The target is a DinB-like domain-containing protein from Paenibacillus.

Target sequence: MVQTTISGLQSLLKEVPAAFISISPEEVAAPRPGGKWSKLQLLGHLCDSAVNNLSRFIKVQYEPQPLRLALYDQNEWMAAQQHGSATQEEVLALWVSLNQAILRVISGLTSDQLRLLFLKESGETVTLQWLIEDYLEHMKHHLGQIFPDDSRTI

Starting nanobody, numbered sequentially along the chain: DVQLVESGGGLVQPGGSLRLSCAASGFLPNIFFMGWFRQAPGKEREFIGAIILSIDLPFYAVSVKGRFTISRDNSKNTLYLQMNSLRPEDTAVYYCAALKLLSGGRGSRYYWGQGTLVTVSS

Here is the predicted structure of the unmutated complex.
């Protein structure tokens, strides 16, 4: 349900800033084991997800149906954005601002608009409602990597 | 370019309440959040809570959630920290802070007050 997704996003906007600011600058920037993305880069990736999905949530309202979902290259975005070189406060501010914009957009959608269709690369057709729900689930996945044993928020 | 002056610290008994104030002056635009940190002797500075100014959204560290409340007055030049159910471990110097985002992606900068001492003791 889209209202459940709206409430979930609102809850994360309340909880994530305190948890993220509390991570030391050294820990937030350190690569995770195996050379994986740092916690800073993970939040940066969630900003890239927000940019791409904000575009999708808007374009489907006025482009021909079904709207093709083009994949974006996460590594090329990470390199171009240079998230690992930003401060944790900069990346947090961007994440907050983008998700406020997403909340404004999705809160204004009608039931008819939530049924608008995307075509995935797999050939599967999904609704705007499904994509909005998937956006939150993807965010929760990566927040679990940033806060792996935190039972408070994630 | 931002000047912060805390007041309202003092001695309070366990279970008591205290309200801190932070008067802000100088060039205030482009502040992302204003908030409070504390530092007990021999410990690192600890984030307490803040309010994101553009959306009026408070957020708090787990250690104080439910006991402390951040608010600001109608002028938006004064930030408050209401501290309830105080414990001896809340004893610290409390610092008001403002976080500015530097334009052009040049990073961010904290501005700090001088601090106000809160002592929670019998």

Every structure and outcome here is a computed prediction, and none has been measured.

## Trial 1: Y110->F

We look first at Y110->F, in the binder's CDR3 loop, and the predicted call is sharply reduced binding. The tyrosine rests against the target's E89 and makes a hydrogen bond to it. Phenylalanine keeps the ring but lacks the hydroxyl, and the model can no longer place the binder reliably. That suggests the hydroxyl's bond to the glutamate is an important anchor.

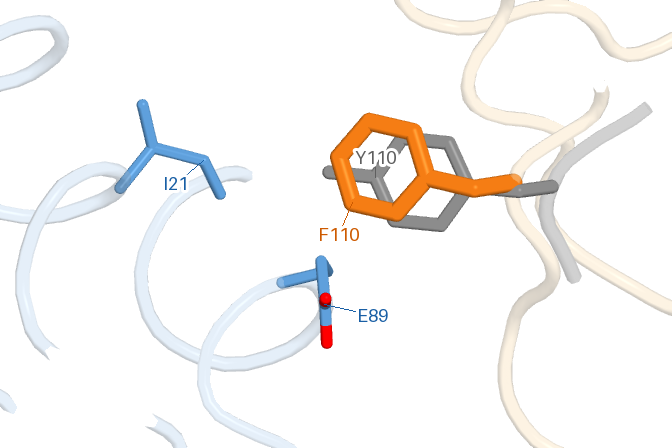
Y110->F beside the target's I21 and E89, with the old side chain in gray, the new one in orange and target residues in blue. Here and below, any dashes link polar atoms that lie close in one sampled model; only those that persist from model to model count as bonds in the text.

## Trial 2: L99->H

For L99->H, also in CDR3, we'd expect binding to be much weaker than the running best's. Leucine lies against the target's E89, while the histidine variant has no dependable bound position. A rigid imidazole ring may simply be the wrong shape for the space beside that glutamate.

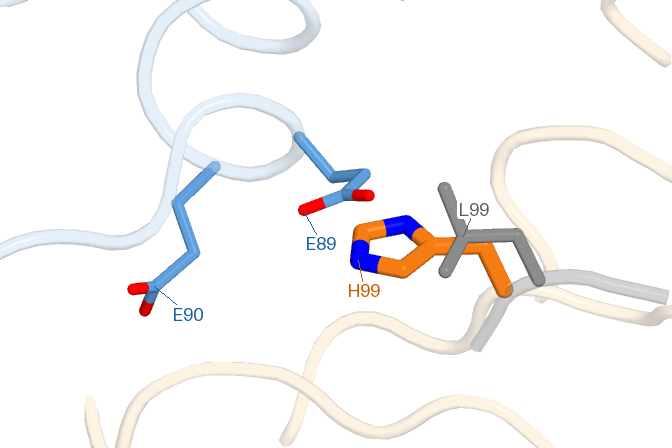
L99->H with the target's E89 and E90.

## Trial 3: G105->A

The CDR3 variant G105->A behaves in the model as a compromised binder. Glycine only grazes the target's E90, and alanine makes no consistent contact. So faint a touch hardly explains the loss. Glycine allows backbone angles that other residues resist, so the added methyl group may disturb the loop's shape.

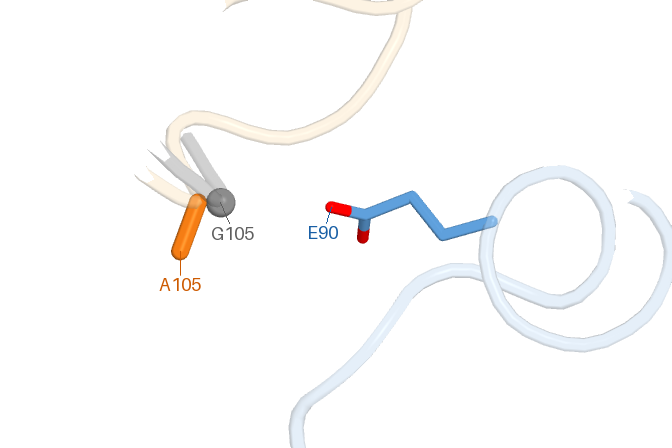
G105->A near the target's E90.

## Trial 4: S103->P

Next is S103->P in CDR3, and the computed verdict is an improved binder. Neither serine nor proline has a lasting contact with the target, but the binder's nearby L101 now settles against the target's E90. Proline restricts the backbone and may hold the loop in a useful shape. This variant becomes the running best.

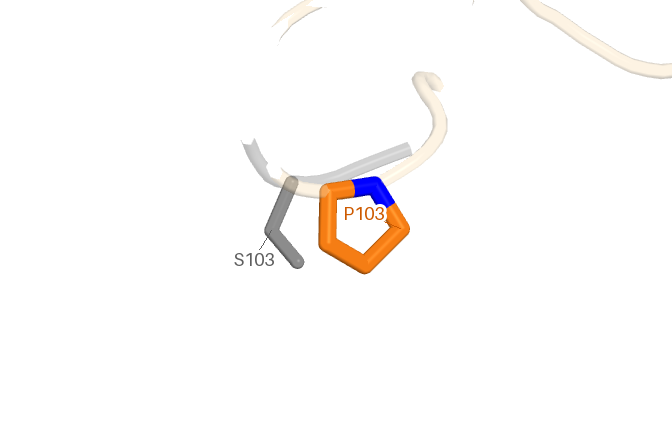
S103->P, with no target residue close enough to draw.

## Trial 5: G107->D

The G107->D variant is predicted to be a far weaker binder than the running best. This CDR3 glycine makes a backbone hydrogen bond to the target's E90. Aspartate merely brushes E90, and the binder's L101 loses its contact with the target's A93. A side chain here probably disrupts the backbone's close approach, and a negative charge beside a glutamate may add repulsion.

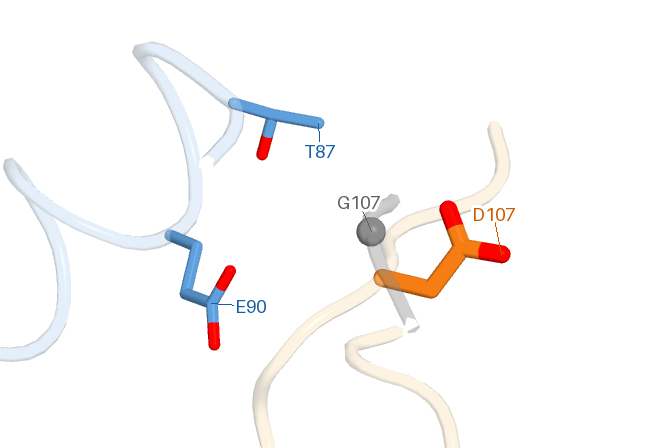
G107->D with the target's T87 and E90.

## Trial 6: F33->Y

Turning to F33->Y in CDR1, the predicted call is a large drop in binding. Phenylalanine sits against the target's I21, a natural hydrophobic pairing. Tyrosine only skims the target's I21 and E89, and the salt bridge from the binder's K65 to the target's E15 disappears. The extra hydroxyl may be hard to accommodate, nudging the binder out of position.

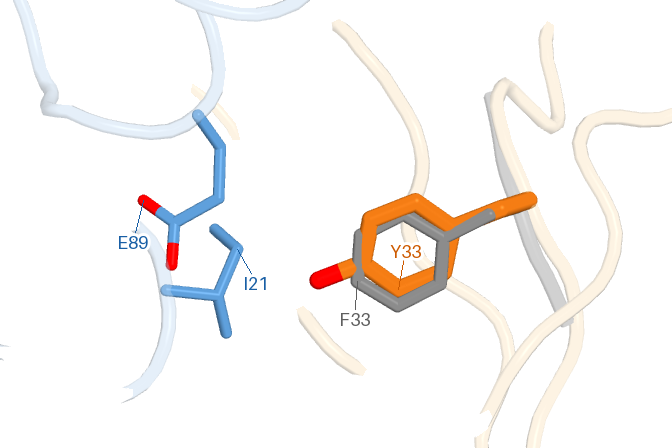
F33->Y beside the target's I21 and E89.

## Trial 7: S54->D

For S54->D in CDR2, we'd expect binding to be stronger than the running best's. Neither residue touches the target consistently, so the contacts don't explain the gain. An effect on loop shape or on longer-range electrostatics is possible. The change joins S103->P in the running best.

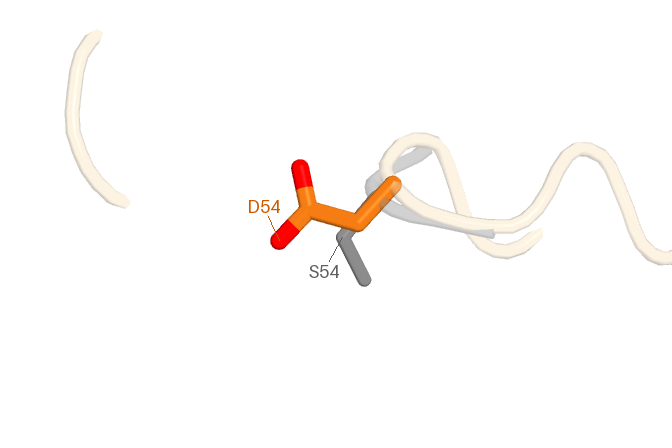
S54->D, with no target residue within drawing range.

## Trial 8: L99->A

Back in CDR3, L99->A behaves in the model as a severely compromised binder. Leucine leans on the target's E89, but with the side chain cut back to a methyl group, no convincing complex emerges. Read alongside the histidine result, this suggests a space that needs filling by a side chain of suitable size and shape.

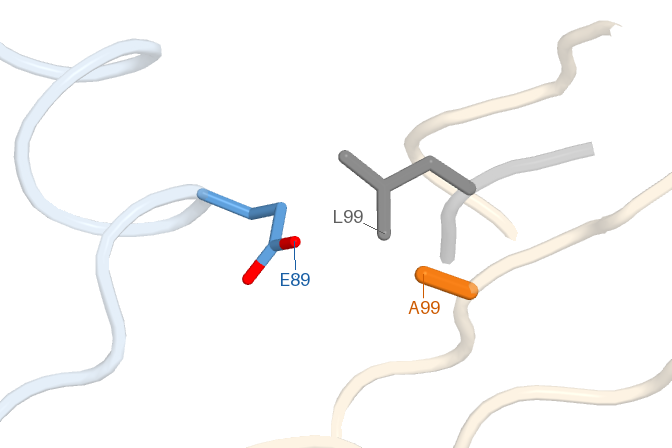
L99->A next to the target's E89.

## Trial 9: L28->M

The next change is L28->M in CDR1, and the computed verdict is an equivalent binder. Neither leucine nor methionine holds a contact with the target. Exchanging similarly sized hydrophobic residues outside the contact surface seems to matter little, and the running best keeps L28.

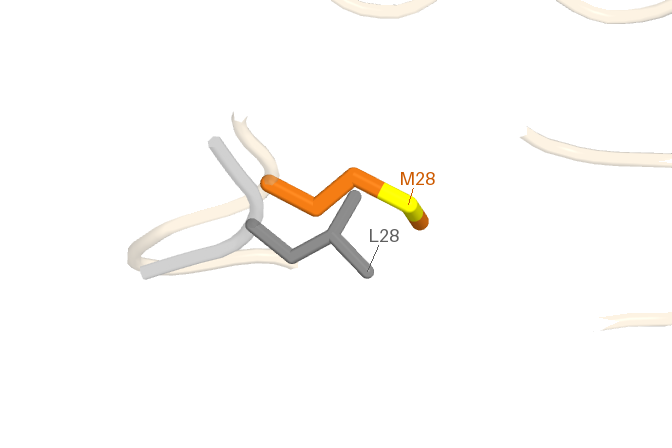
L28->M, with no target residue near enough to show.

## Trial 10: Y110->F

The Y110->F variant, now built on S54->D + S103->P, is predicted to be a much weaker binder than the running best. Tyrosine again provides packing and a hydrogen bond to the target's E89, and phenylalanine again leaves the binder's placement uncertain. The gains elsewhere apparently cannot cover for the missing hydroxyl.

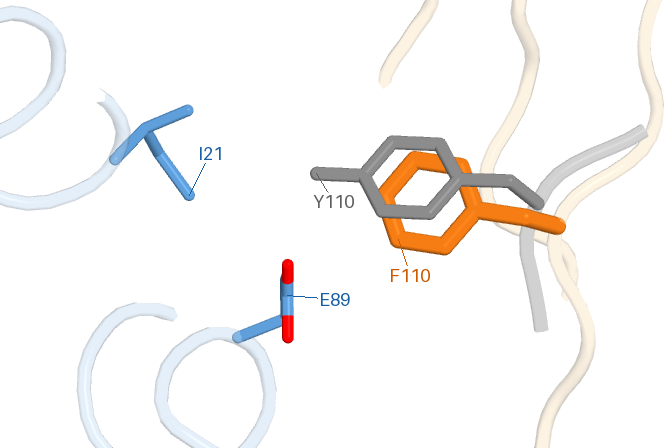
Y110->F laid onto the earlier design's pose, with the target's I21 and E89.

## Trial 11: L99->N

Looking at L99->N in CDR3, the predicted call is essentially unchanged binding. Asparagine lies against the target's E89 as leucine does. The binder's S108 gains a hydrogen bond to E89, and its F32 trades contact with the target's V96 for L92. Asparagine is polar but close to leucine in shape, so fit may count for more than hydrophobicity here. The change is not carried forward.

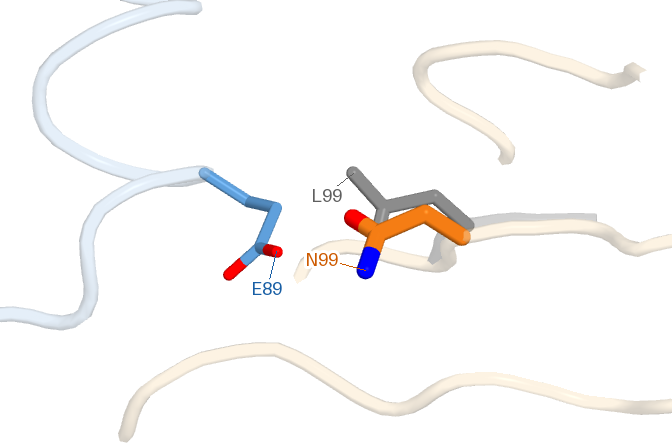
L99->N beside the target's E89.

## Trial 12: L99->V

For L99->V, we'd expect stronger binding than the running best's. Valine preserves the contact with the target's E89, and the binder's S108 picks up a hydrogen bond to that glutamate. The binder's F32 shifts from the target's V96 to L92, while its L101 lets go of the target's A93.

Asparagine brings the same new contacts without a benefit, so they cannot be the whole explanation. Valine's compact, branched side chain may fit more neatly or steady the base of CDR3. It joins the running best.

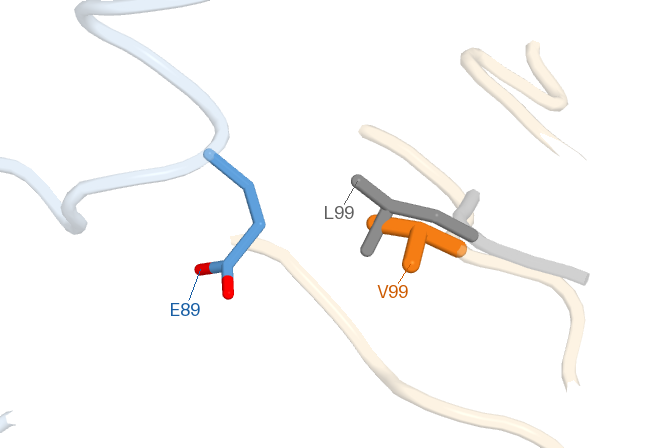
L99->V against the target's E89.

## Trial 13: S108->I

The CDR3 variant S108->I behaves in the model as a badly compromised binder. Serine makes hydrogen bonds to the target's T87 and E89, whereas isoleucine leaves no trustworthy bound arrangement. Its bulkier, nonpolar side chain cannot form hydrogen bonds, which probably makes it a poor match for this polar patch.

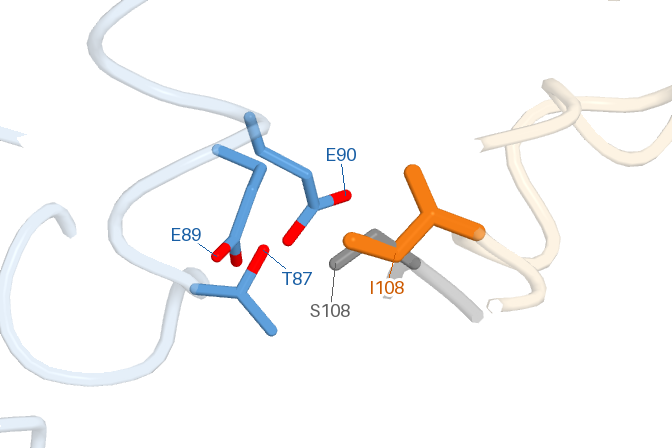
S108->I laid onto the earlier design's pose, with the target's T87, E89 and E90.

## Trial 14: K100->Q

For K100->Q in CDR3, the computed verdict is an equivalent binder. Neither lysine nor glutamine engages the target steadily. The binder's L101 regains contact with the target's A93, without a clear benefit. The positive charge here seems dispensable, though the running best retains K100.

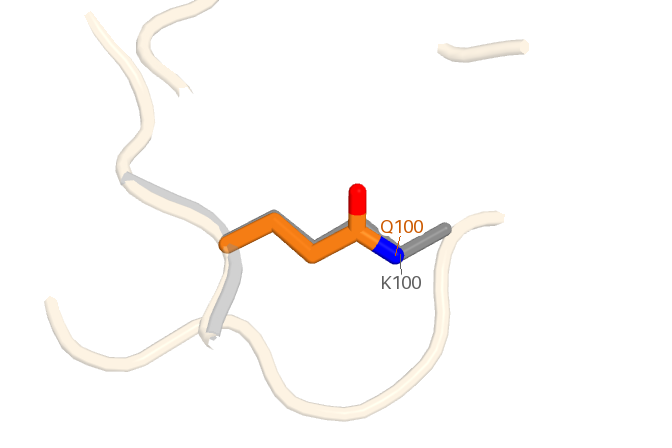
K100->Q, with no target residue close enough to appear.

## Trial 15: V99->K

The V99->K variant is predicted to be a far weaker binder than the running best. Valine nestles against the target's E89, and lysine might seem a natural partner for that acid, yet the model finds no reliable way to seat the binder. The long side chain probably fits too poorly to profit from its charge.

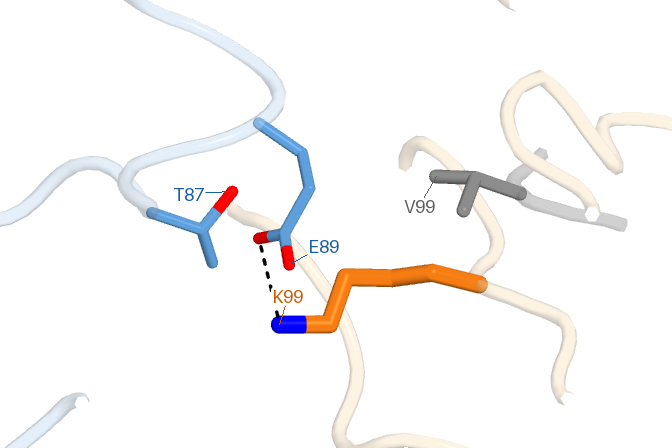
V99->K with the target's T87 and E89.

## Trial 16: G107->H

Looking at G107->H in CDR3, the predicted call is reduced binding. Glycine's backbone hydrogen bond to the target's E90 gives way to a glancing contact between histidine and the target's T87. The binder's R106 gains a hydrogen bond to the target's Q82, and its S108 presses against T87, but these do not make up the loss. With aspartate also faring poorly, the likely lesson is that this spot has little room for a side chain.

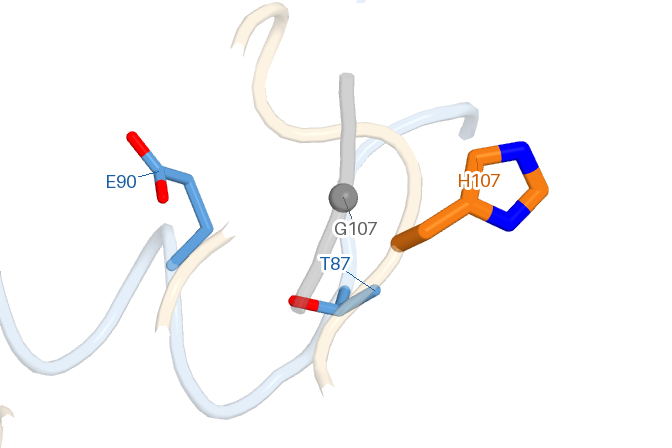
G107->H near the target's T87 and E90.

## The final design

The overall best carries S54->D + L99->V + S103->P. It is predicted to bind far better than the starting nanobody, and its interface is modelled with confidence.

Final sequence: DVQLVESGGGLVQPGGSLRLSCAASGFLPNIFFMGWFRQAPGKEREFIGAIILDIDLPFYAVSVKGRFTISRDNSKNTLYLQMNSLRPEDTAVYYCAAVKLLPGGRGSRYYWGQGTLVTVSS

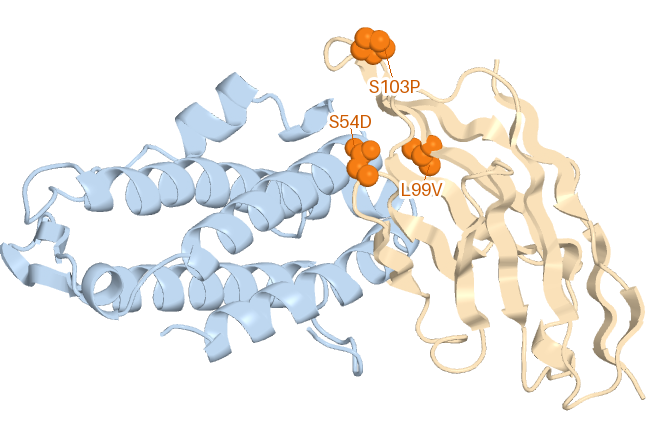
The whole final complex, with the target in pale blue, the binder in pale orange and the side chains from S54->D + L99->V + S103->P as orange spheres.

## What this target wants

The predictions favor a CDR3 that fits closely around the target's T87, E89 and E90. On the binder, that means the hydroxyl-bearing Y110 and S108 for hydrogen bonds, and glycine at 107 for the backbone bond to E90. Position 99 prefers a modestly sized, branched side chain: valine does best, leucine and asparagine are tolerated, and alanine, histidine and lysine fare much worse.

The rest of the modelled interface is largely hydrophobic on the binder's side. Its F33, F47, L57 and F59 cover the target's helical residues from L13 to I21, while its F32, I52, I55 and L101 meet those from E89 to Q100, and its V62 touches the target's R152. Of these, only F33 is varied, and phenylalanine is strongly preferred over tyrosine.

Away from direct contact, the predictions favor the binder's P103 and D54 and are indifferent to the changes tried at 28 and 100. They argue against replacing the glycine at 105 or 107, adding a hydroxyl at 33, or giving one up at 108 or 110.